Side-chain swaps in a minibinder against a DUF306 protein

The target is a DUF306 domain-containing protein from Alphaproteobacteria.

Target sequence: MRIAMLAVMAALMAMPDAAQAQEFPFGLEVTLDVPQMAGARRRPTIEVGDNGEAKLDLWCKTGRGQFSVAGDTVIFMPGQLTADVCTPQLAQADDALLANLANVANWKRQGDTVLLIGQSTLRFHVNTN

The site is a face of beta strands bordered by loops, and the binder is a 63-residue minibinder that lays two helices against it.

Starting binder: SAEIRFAVMEYIDREMLGPWRIYKRRARRRGDPEAERRAEEISKEIIAFLKKLQEFLAYLDSQ

Backbone model:
């Protein structure tokens, strides 16, 4: 009886904390939850480092950014980005996404859904693989 | 410039906000909710400063 309880407690302590699903997705990659655009090879992804470092792989542009997070507050600052050859439509979509990211102020997470909230709300899905 | 703005924001996050995020996580694992709460309060003050800095740097770029 006591040995079984100790084994259960040890297993629970070794498991990922369930509260991890309610935190900002540090150390995770997220994908913008939008329909596939015509002519695009991908949906935008952001790889978020443990300290909020962001690697951006947008429709056309790739580059860096920084998320700064405390409580339910978030700030995004874009860094240097470089563009691949792409259509003006995809380039405009990248610029709109970056403008929306620069205006976020709050975040929420429910499971694998992440909301970045500003004048508009950006919905991302956490990539599990 | 945008490069200077990014470098400043990244530096302040790394040197100020990041360490308090780590301290908060360690306080939570240790079961010290008072330390966790105080670290969160300090982090909120730092991010409020970052918001003001971001707004000021954007104002300078608009001139």
């Amino acid at each position: 009886m006591r040995i079984a309880m100790l084994a259960v407690m040890a297993a629970l302590m070794a498991m990922p904390d369930a509260a991890q699903a309610q935190e900002f997705p540090f150390g995770l990659e997220v994908t913008l939850d939008v329909p596939q655009m015509a002519g695009a090879r991908r949906r935008p992804t952001i790889e978020v480092g443990d300290n909020g470092e962001a690697k951006l792989d947008l429709w056309c542009k790739t580059g860096r950014g920084q998320f700064s997070v405390a409580g339910d507050t978030v700030i995004f600052m874009p860094g240097q980005l470089t563009a691949d050859v792409c259509t003006p439509q995809l380039a405009q979509a990248d610029d709109a996404l970056l403008a929306n990211l620069a205006n976020v102020a709050n975040w929420k997470r429910q499971g694998d859904t992440v909301l970045l909230i500003g004048q508009s709300t950006l919905r991302f899905h956490v990539n599990t693989n | 410039s945008a490069e200077i703005r990014f470098a400043v924001m990244e530096y302040i996050d790394r040197e100020m906000l990041g360490p308090w995020r780590i301290y908060k996580r360690r306080a939570r694992r240790r079961g010290d909710p008072e330390a966790e709460r105080r670290a969160e309060e300090i982090s909120k003050e730092i991010i409020a400063f970052l918001k003001k800095l971001q707004e000021f740097l954007a104002y300078l770029d608009s001139q």

The strands supply most of the target stretch from G65 to G79, while the loops contribute target E23, F26, D50, N51 and G71. All structures and binding effects here are computed, and only experiments could confirm them. Each round compares a swap with the reference, meaning the best design so far. Residues belong to the binder unless labelled as the target's.

1. Q: What does K51E do in helix 2? A: It is predicted to diminish binding greatly. K51 rests against target I75, whereas the variant cannot be placed on the target with confidence. Lysine's long hydrocarbon stem may cover isoleucine in a way that the shorter, negatively charged glutamate cannot. The starting design remains the reference.

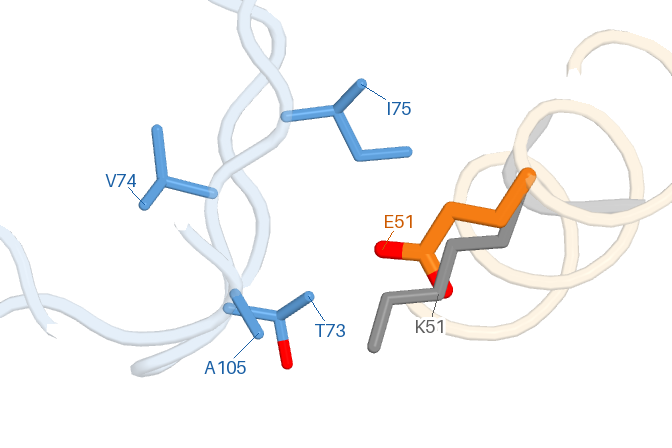
K51E is laid onto the earlier pose, with the old side chain gray, the new one orange and target T73, V74, I75 and A105 blue. Only one of the repeated predictions is pictured each time, with dashes for its possible hydrogen bonds; only those that persist from model to model count as bonds in the text.

2. Q: How does K44L, also in helix 2, compare? A: It ranks far higher. K44 only grazes target A70, while L44 settles against it. A nonpolar side chain probably suits alanine's methyl group better and avoids holding a charge at the interface. K44L is carried into the new reference.

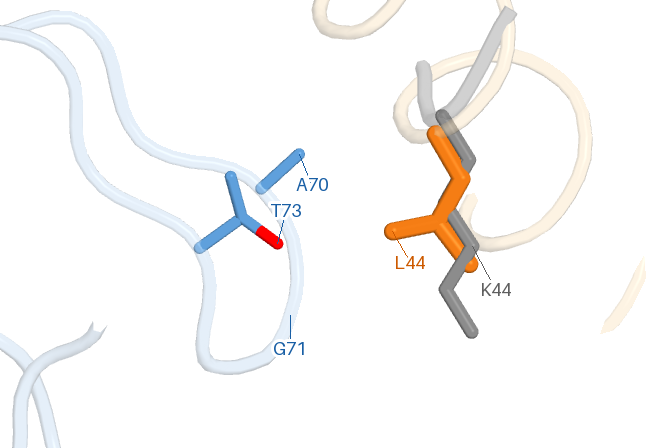
K44L is shown beside target A70, G71 and T73.

3. Q: What follows from I47L, a turn further along? A: The predicted effect is neutral. L47 keeps the contacts of I47 with target V69, A70, T73 and I75 and adds target S68, against which D13 stops packing. The two equally sized hydrophobic side chains seem to fill this space comparably. The reference keeps I47.

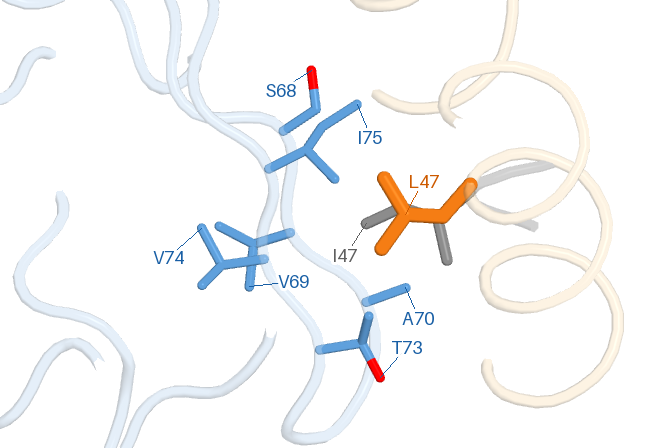
I47L appears with target S68, V69, A70, T73, V74 and I75.

4. Q: How does L44I fare? A: This swap is computed to be favorable. I44 still meets target A70 and also reaches target G71. In helix 1, R21 gains packing and a backbone hydrogen bond with target N51, and R25 bonds to the backbone of target D50, though D13 loses its packing against target S68. Branching closer to the backbone may fit the loop better and subtly reseat the binder. The reference now carries I44.

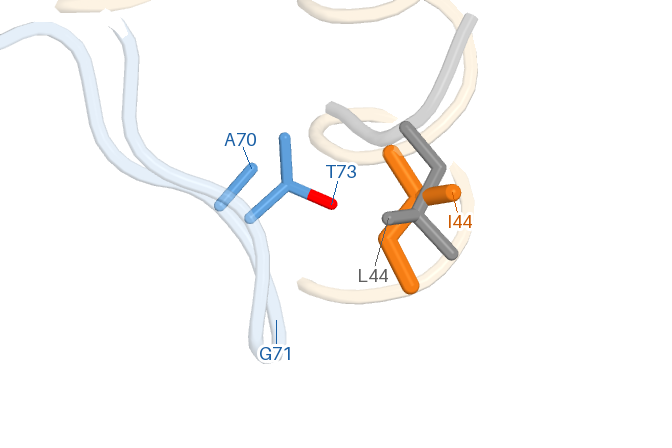
L44I is drawn next to target A70, G71 and T73.

5. Q: What is the effect of R21T in helix 1? A: The variant ranks lower. R21 lies against target F26 and N51 and donates a hydrogen bond to the latter's backbone. T21 retains only the contact with target F26, so threonine is probably too short to span both loops. R21 stays.

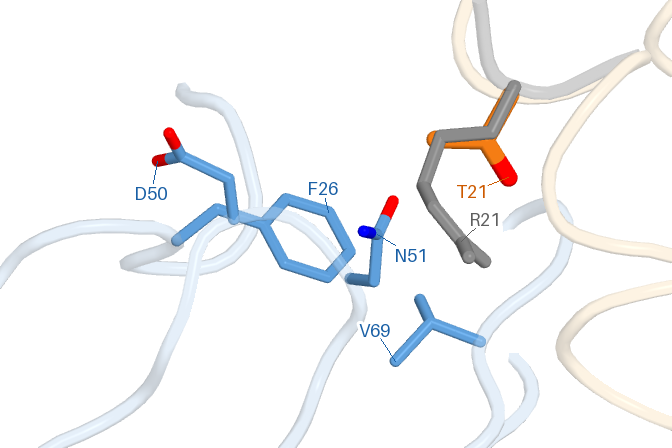
R21T is shown among target F26, D50, N51 and V69.

6. Q: What happens with F6Q, near the beginning of helix 1? A: The predicted effect is strongly negative. F6 covers target G65, Q66, M77, P78 and G79. Q6 forms a hydrogen bond to the backbone of target G65 but gives up target Q66 and M77, and R21 parts from target N51. In this reference, the new bond apparently cannot make up for those losses. F6 is retained.

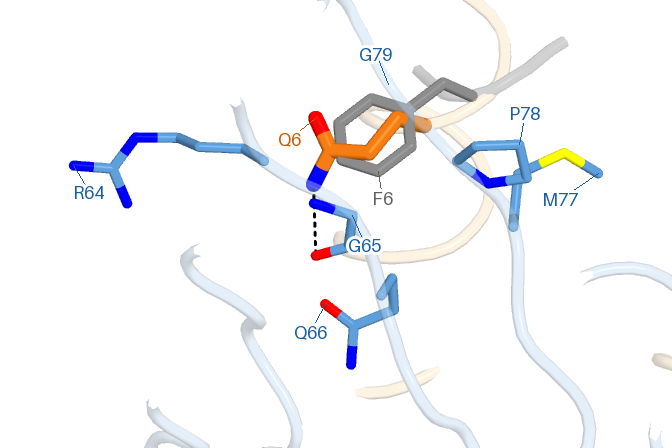
F6Q faces target R64, G65, Q66, M77, P78 and G79.

7. Q: Where does E40P, in helix 2, rank? A: It ranks far lower. E40 makes only glancing contact with target G71, yet the variant has no reliable modelled placement. So faint a contact hardly explains the result. More likely proline, with its constrained ring and missing backbone NH, disturbs the helix leading into I44 and I47. The reference is unchanged.

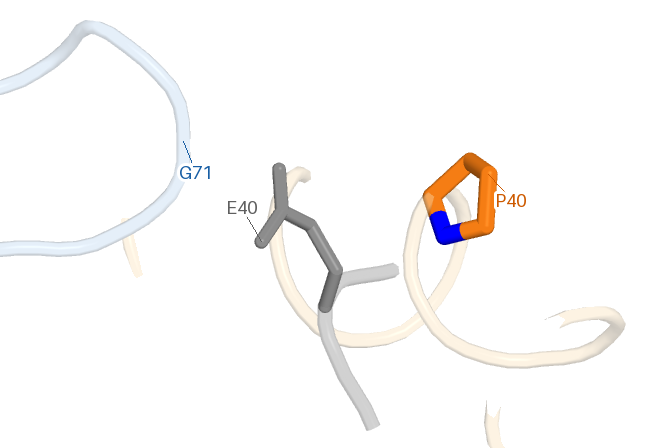
E40P is overlaid on the earlier pose near target G71.

8. Q: What comes of M9I in helix 1? A: It is computed to be highly unfavorable. Both side chains touch target M77, and the losses appear elsewhere: R25's hydrogen bond to the backbone of target D50, R28's packing with target E23 and I44's with target G71. The stiffer, branched isoleucine may shift how the whole binder sits. M9 stays.

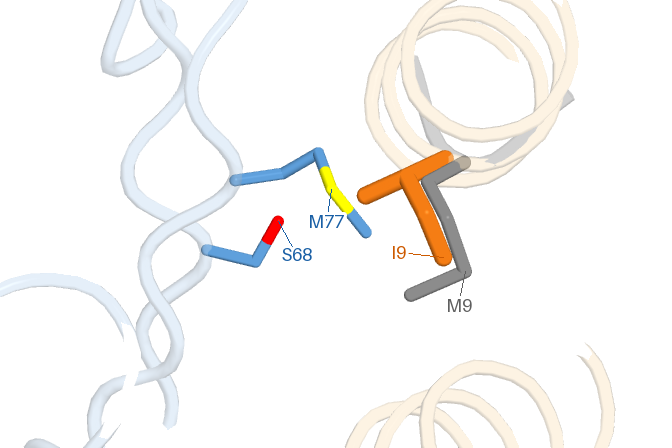
M9I is pictured with target S68 and M77.

9. Q: How does the design respond to F6R? A: Predicted binding is sharply diminished. Of the ring's partners, R6 keeps just target M77 and G79. E10 gains contact with target Q66, but R21 leaves target N51 and R25 loses its bond to the backbone of target D50. A flexible, charged side chain seems a poor substitute for an aromatic face on this patch. The reference keeps F6.

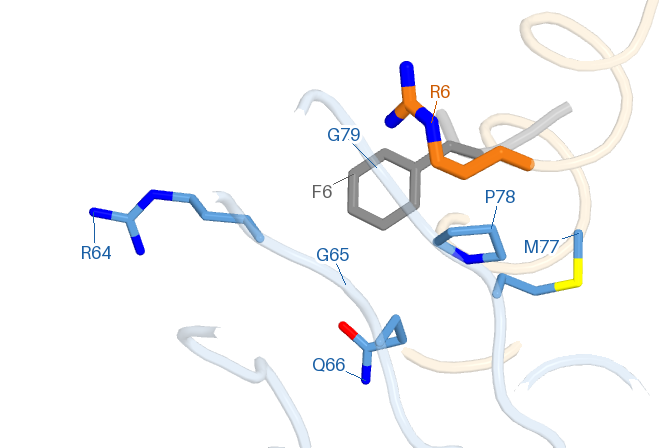
F6R is seen against target R64, G65, Q66, M77, P78 and G79.

10. Q: What does I47E do? A: Its predicted effect is large and negative. I47 sits amid target S68, V69, A70, T73 and I75, while the glutamate variant yields no trustworthy bound arrangement. The likely cost is stripping water from a carboxylate in a largely nonpolar spot with no positive partner. I47 remains.

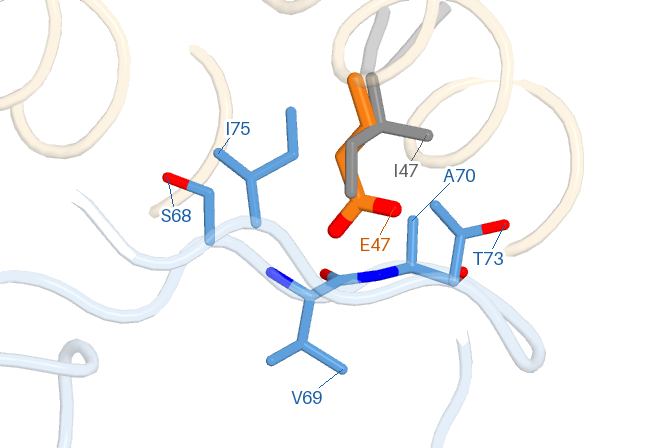
I47E is superimposed on the earlier pose with target S68, V69, A70, T73 and I75.

11. Q: How does Q54L, late in helix 2, compare? A: It is predicted to boost binding. Q54 touches target M77, whereas L54 leans on target I75. R5 gains contact with target M77, and M9 and E10 with target Q66, although R21's links to target N51 and R25's bond to the backbone of target D50 are lost. Better hydrophobic cover of the strands plausibly outweighs those loop contacts. L54 joins I44 in the reference.

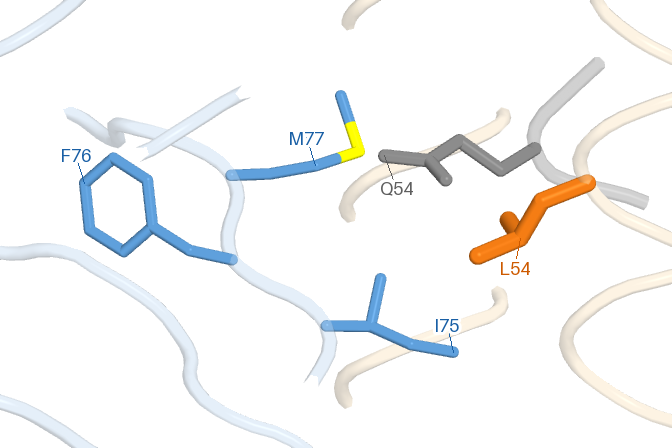
Q54L is shown alongside target I75, F76 and M77.

12. Q: What happens when I47V is made in this reference? A: The ranking is essentially unchanged. The smaller valine holds target V69, A70 and T73 but no longer reaches target S68 or I75. Meanwhile E40 forms a hydrogen bond to the backbone of target G71 and I44 picks up target A70, which may compensate. The swap is not carried forward.

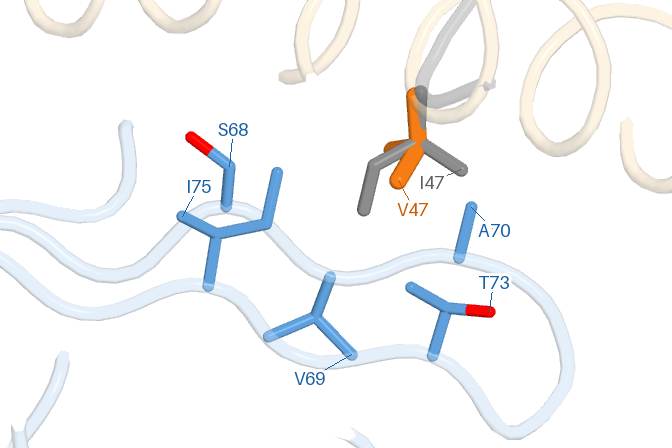
I47V appears among target S68, V69, A70, T73 and I75.

13. Q: What is the effect of L17F in helix 1? A: It is computed to be about neutral. L17 skims target S68, V69 and A70, and F17 makes firmer contact with target S68 alone. A large ring presumably gains little from meeting a small polar serine. L17 stays.

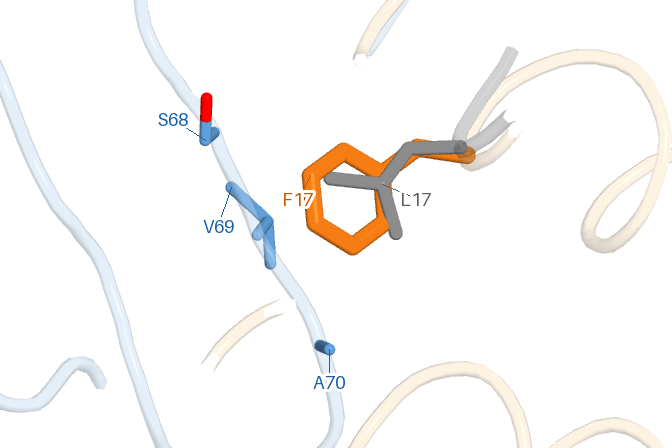
L17F is drawn with target S68, V69 and A70.

14. Q: How does D13Q, in the same helix, fare? A: The variant ranks much lower. D13 forms hydrogen bonds with target Q66 and S68 and nestles against the serine. Q13 keeps the bond to target S68, loses target Q66 and touches target N51 instead, while R21 loses its bond to the backbone of target V69. Aspartate's short reach and charge seem suited to bridging the two polar residues, though this swap cannot separate length from charge. D13 is kept.

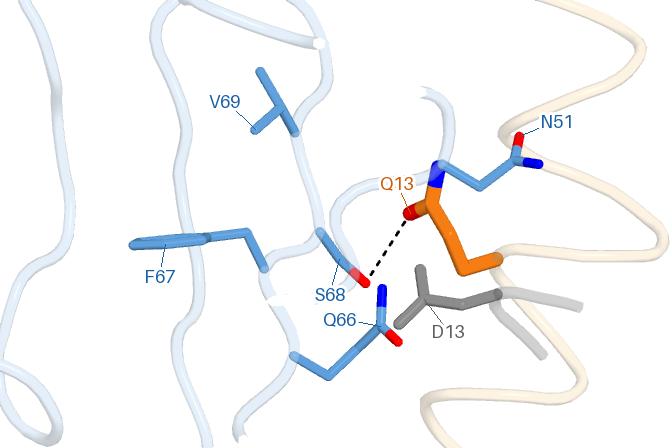
D13Q is shown with target N51, Q66, F67, S68 and V69.

15. Q: What does M9I do with L54 present? A: It leaves predicted binding about the same. M9 now contacts target Q66, F67, S68, I75, F76 and M77, of which I9 retains target Q66, S68 and M77. These contacts do not explain why the penalty of round 8 disappears. The two references differ only by Q54L, so L54 may steady the interface enough to absorb the change. The reference keeps M9.

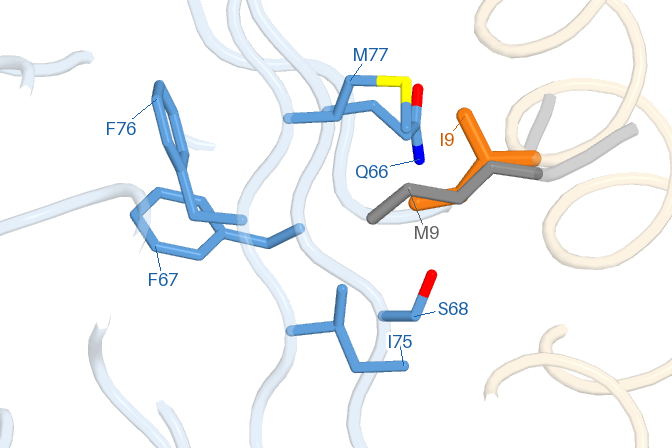
M9I is set beside target Q66, F67, S68, I75, F76 and M77.

16. Q: And what of M9L? A: The predicted effect is negative. L9 reaches target Q66, I75 and M77 but drops methionine's contacts with target F67, S68 and F76. Isoleucine also sheds contacts in this reference without a clear cost, so shape probably matters beyond simple coverage. Leucine's forked tip may fit less easily than methionine's flexible chain. M9 remains.

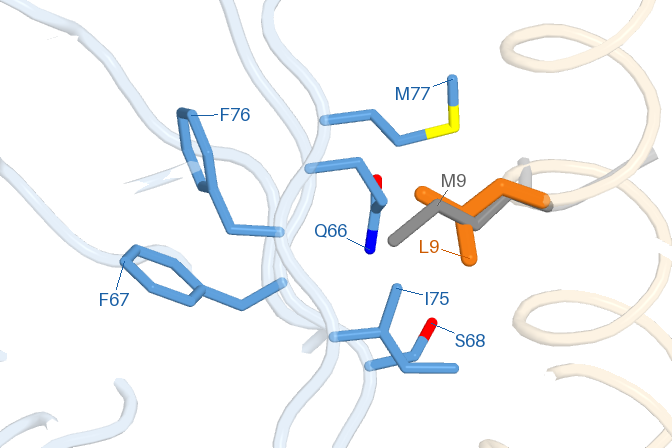
M9L is viewed with target Q66, F67, S68, I75, F76 and M77.

17. Q: Where does F6Q rank with L54 present? A: It comes out roughly level with the reference. The ring's broad contact shrinks to a light brush with target M77, P78 and G79, and E36 approaches the like-charged target E23. Neither change accounts for the tolerance. The contrast with round 6 again suggests that L54 makes the design less dependent on this end of helix 1. F6 stays.

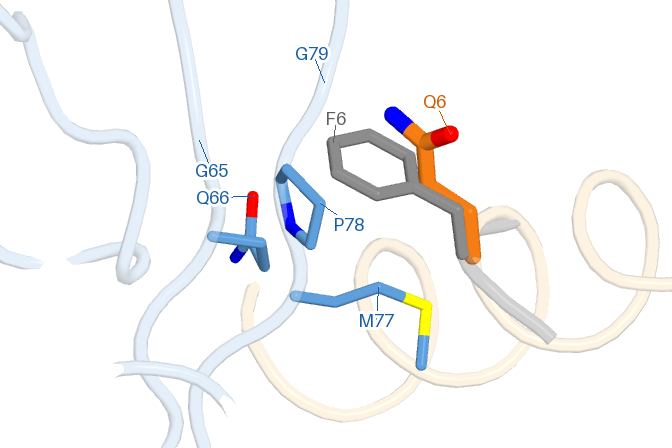
F6Q is displayed near target G65, Q66, M77, P78 and G79.

18. Q: What follows from E10S in helix 1? A: The computed effect is negligible. E10 lies against target Q66, and S10 forms a hydrogen bond with it instead. One modest interaction seems to replace another of similar worth, and the reference keeps E10.

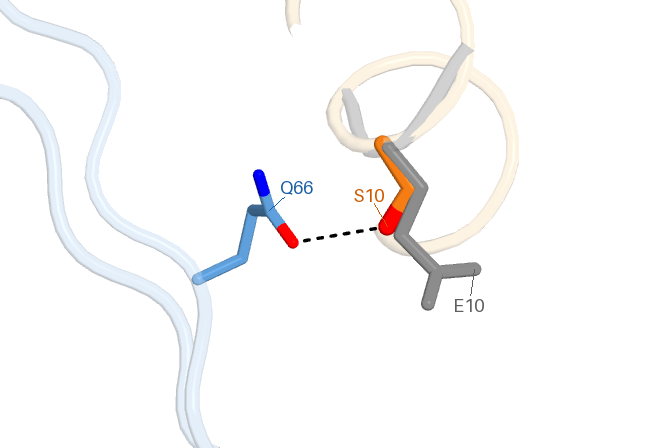
E10S is shown by target Q66, with the old binder laid onto the new pose.

The best design overall is the reference from round 11, which differs from the start by K44I+Q54L. It ranks far higher than the start, and its interface is predicted with confidence.

Final binder: SAEIRFAVMEYIDREMLGPWRIYKRRARRRGDPEAERRAEEISIEIIAFLKKLLEFLAYLDSQ

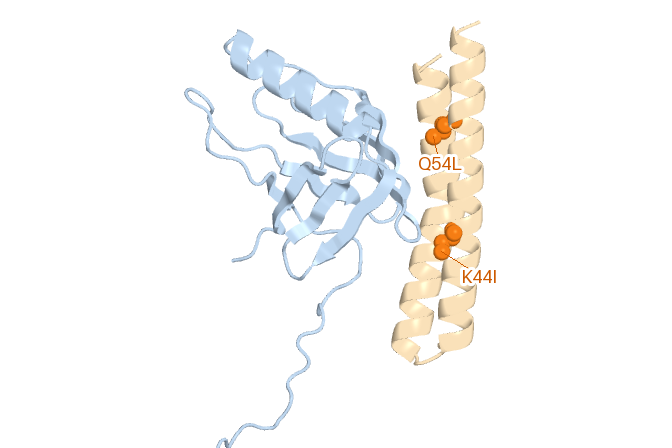
The whole final complex shows the target in pale blue, the binder in pale orange and the side chains of K44I+Q54L as orange spheres.

The predictions favor a hydrophobic face on helix 2, running from target A70 and G71 to target I75. At binder position 44, isoleucine ranks above leucine, and leucine far above lysine. Position 47 accepts isoleucine, leucine or valine. Lysine is much preferred to glutamate at 51, and leucine to glutamine at 54, both beside target I75.

On helix 1, they favor short, acidic D13 between target Q66 and S68, and long R21 reaching target F26 and nearby backbone. R25 and R28 form modelled salt bridges with target D50 and E23, respectively, although no swap tests them. F6 and M9 are the most dependable choices around target M77, since glutamine at 6 and isoleucine at 9 are each tolerated only with L54 present. Positions 10 and 17 show some freedom.

The changes the predictions argue against are glutamate at 47 or 51, proline at 40, arginine at 6, leucine at 9, glutamine at 13 and threonine at 21. Each of those verdicts comes from a single background, and as positions 6 and 9 show, the computed cost of a swap can depend on what the other helix supplies.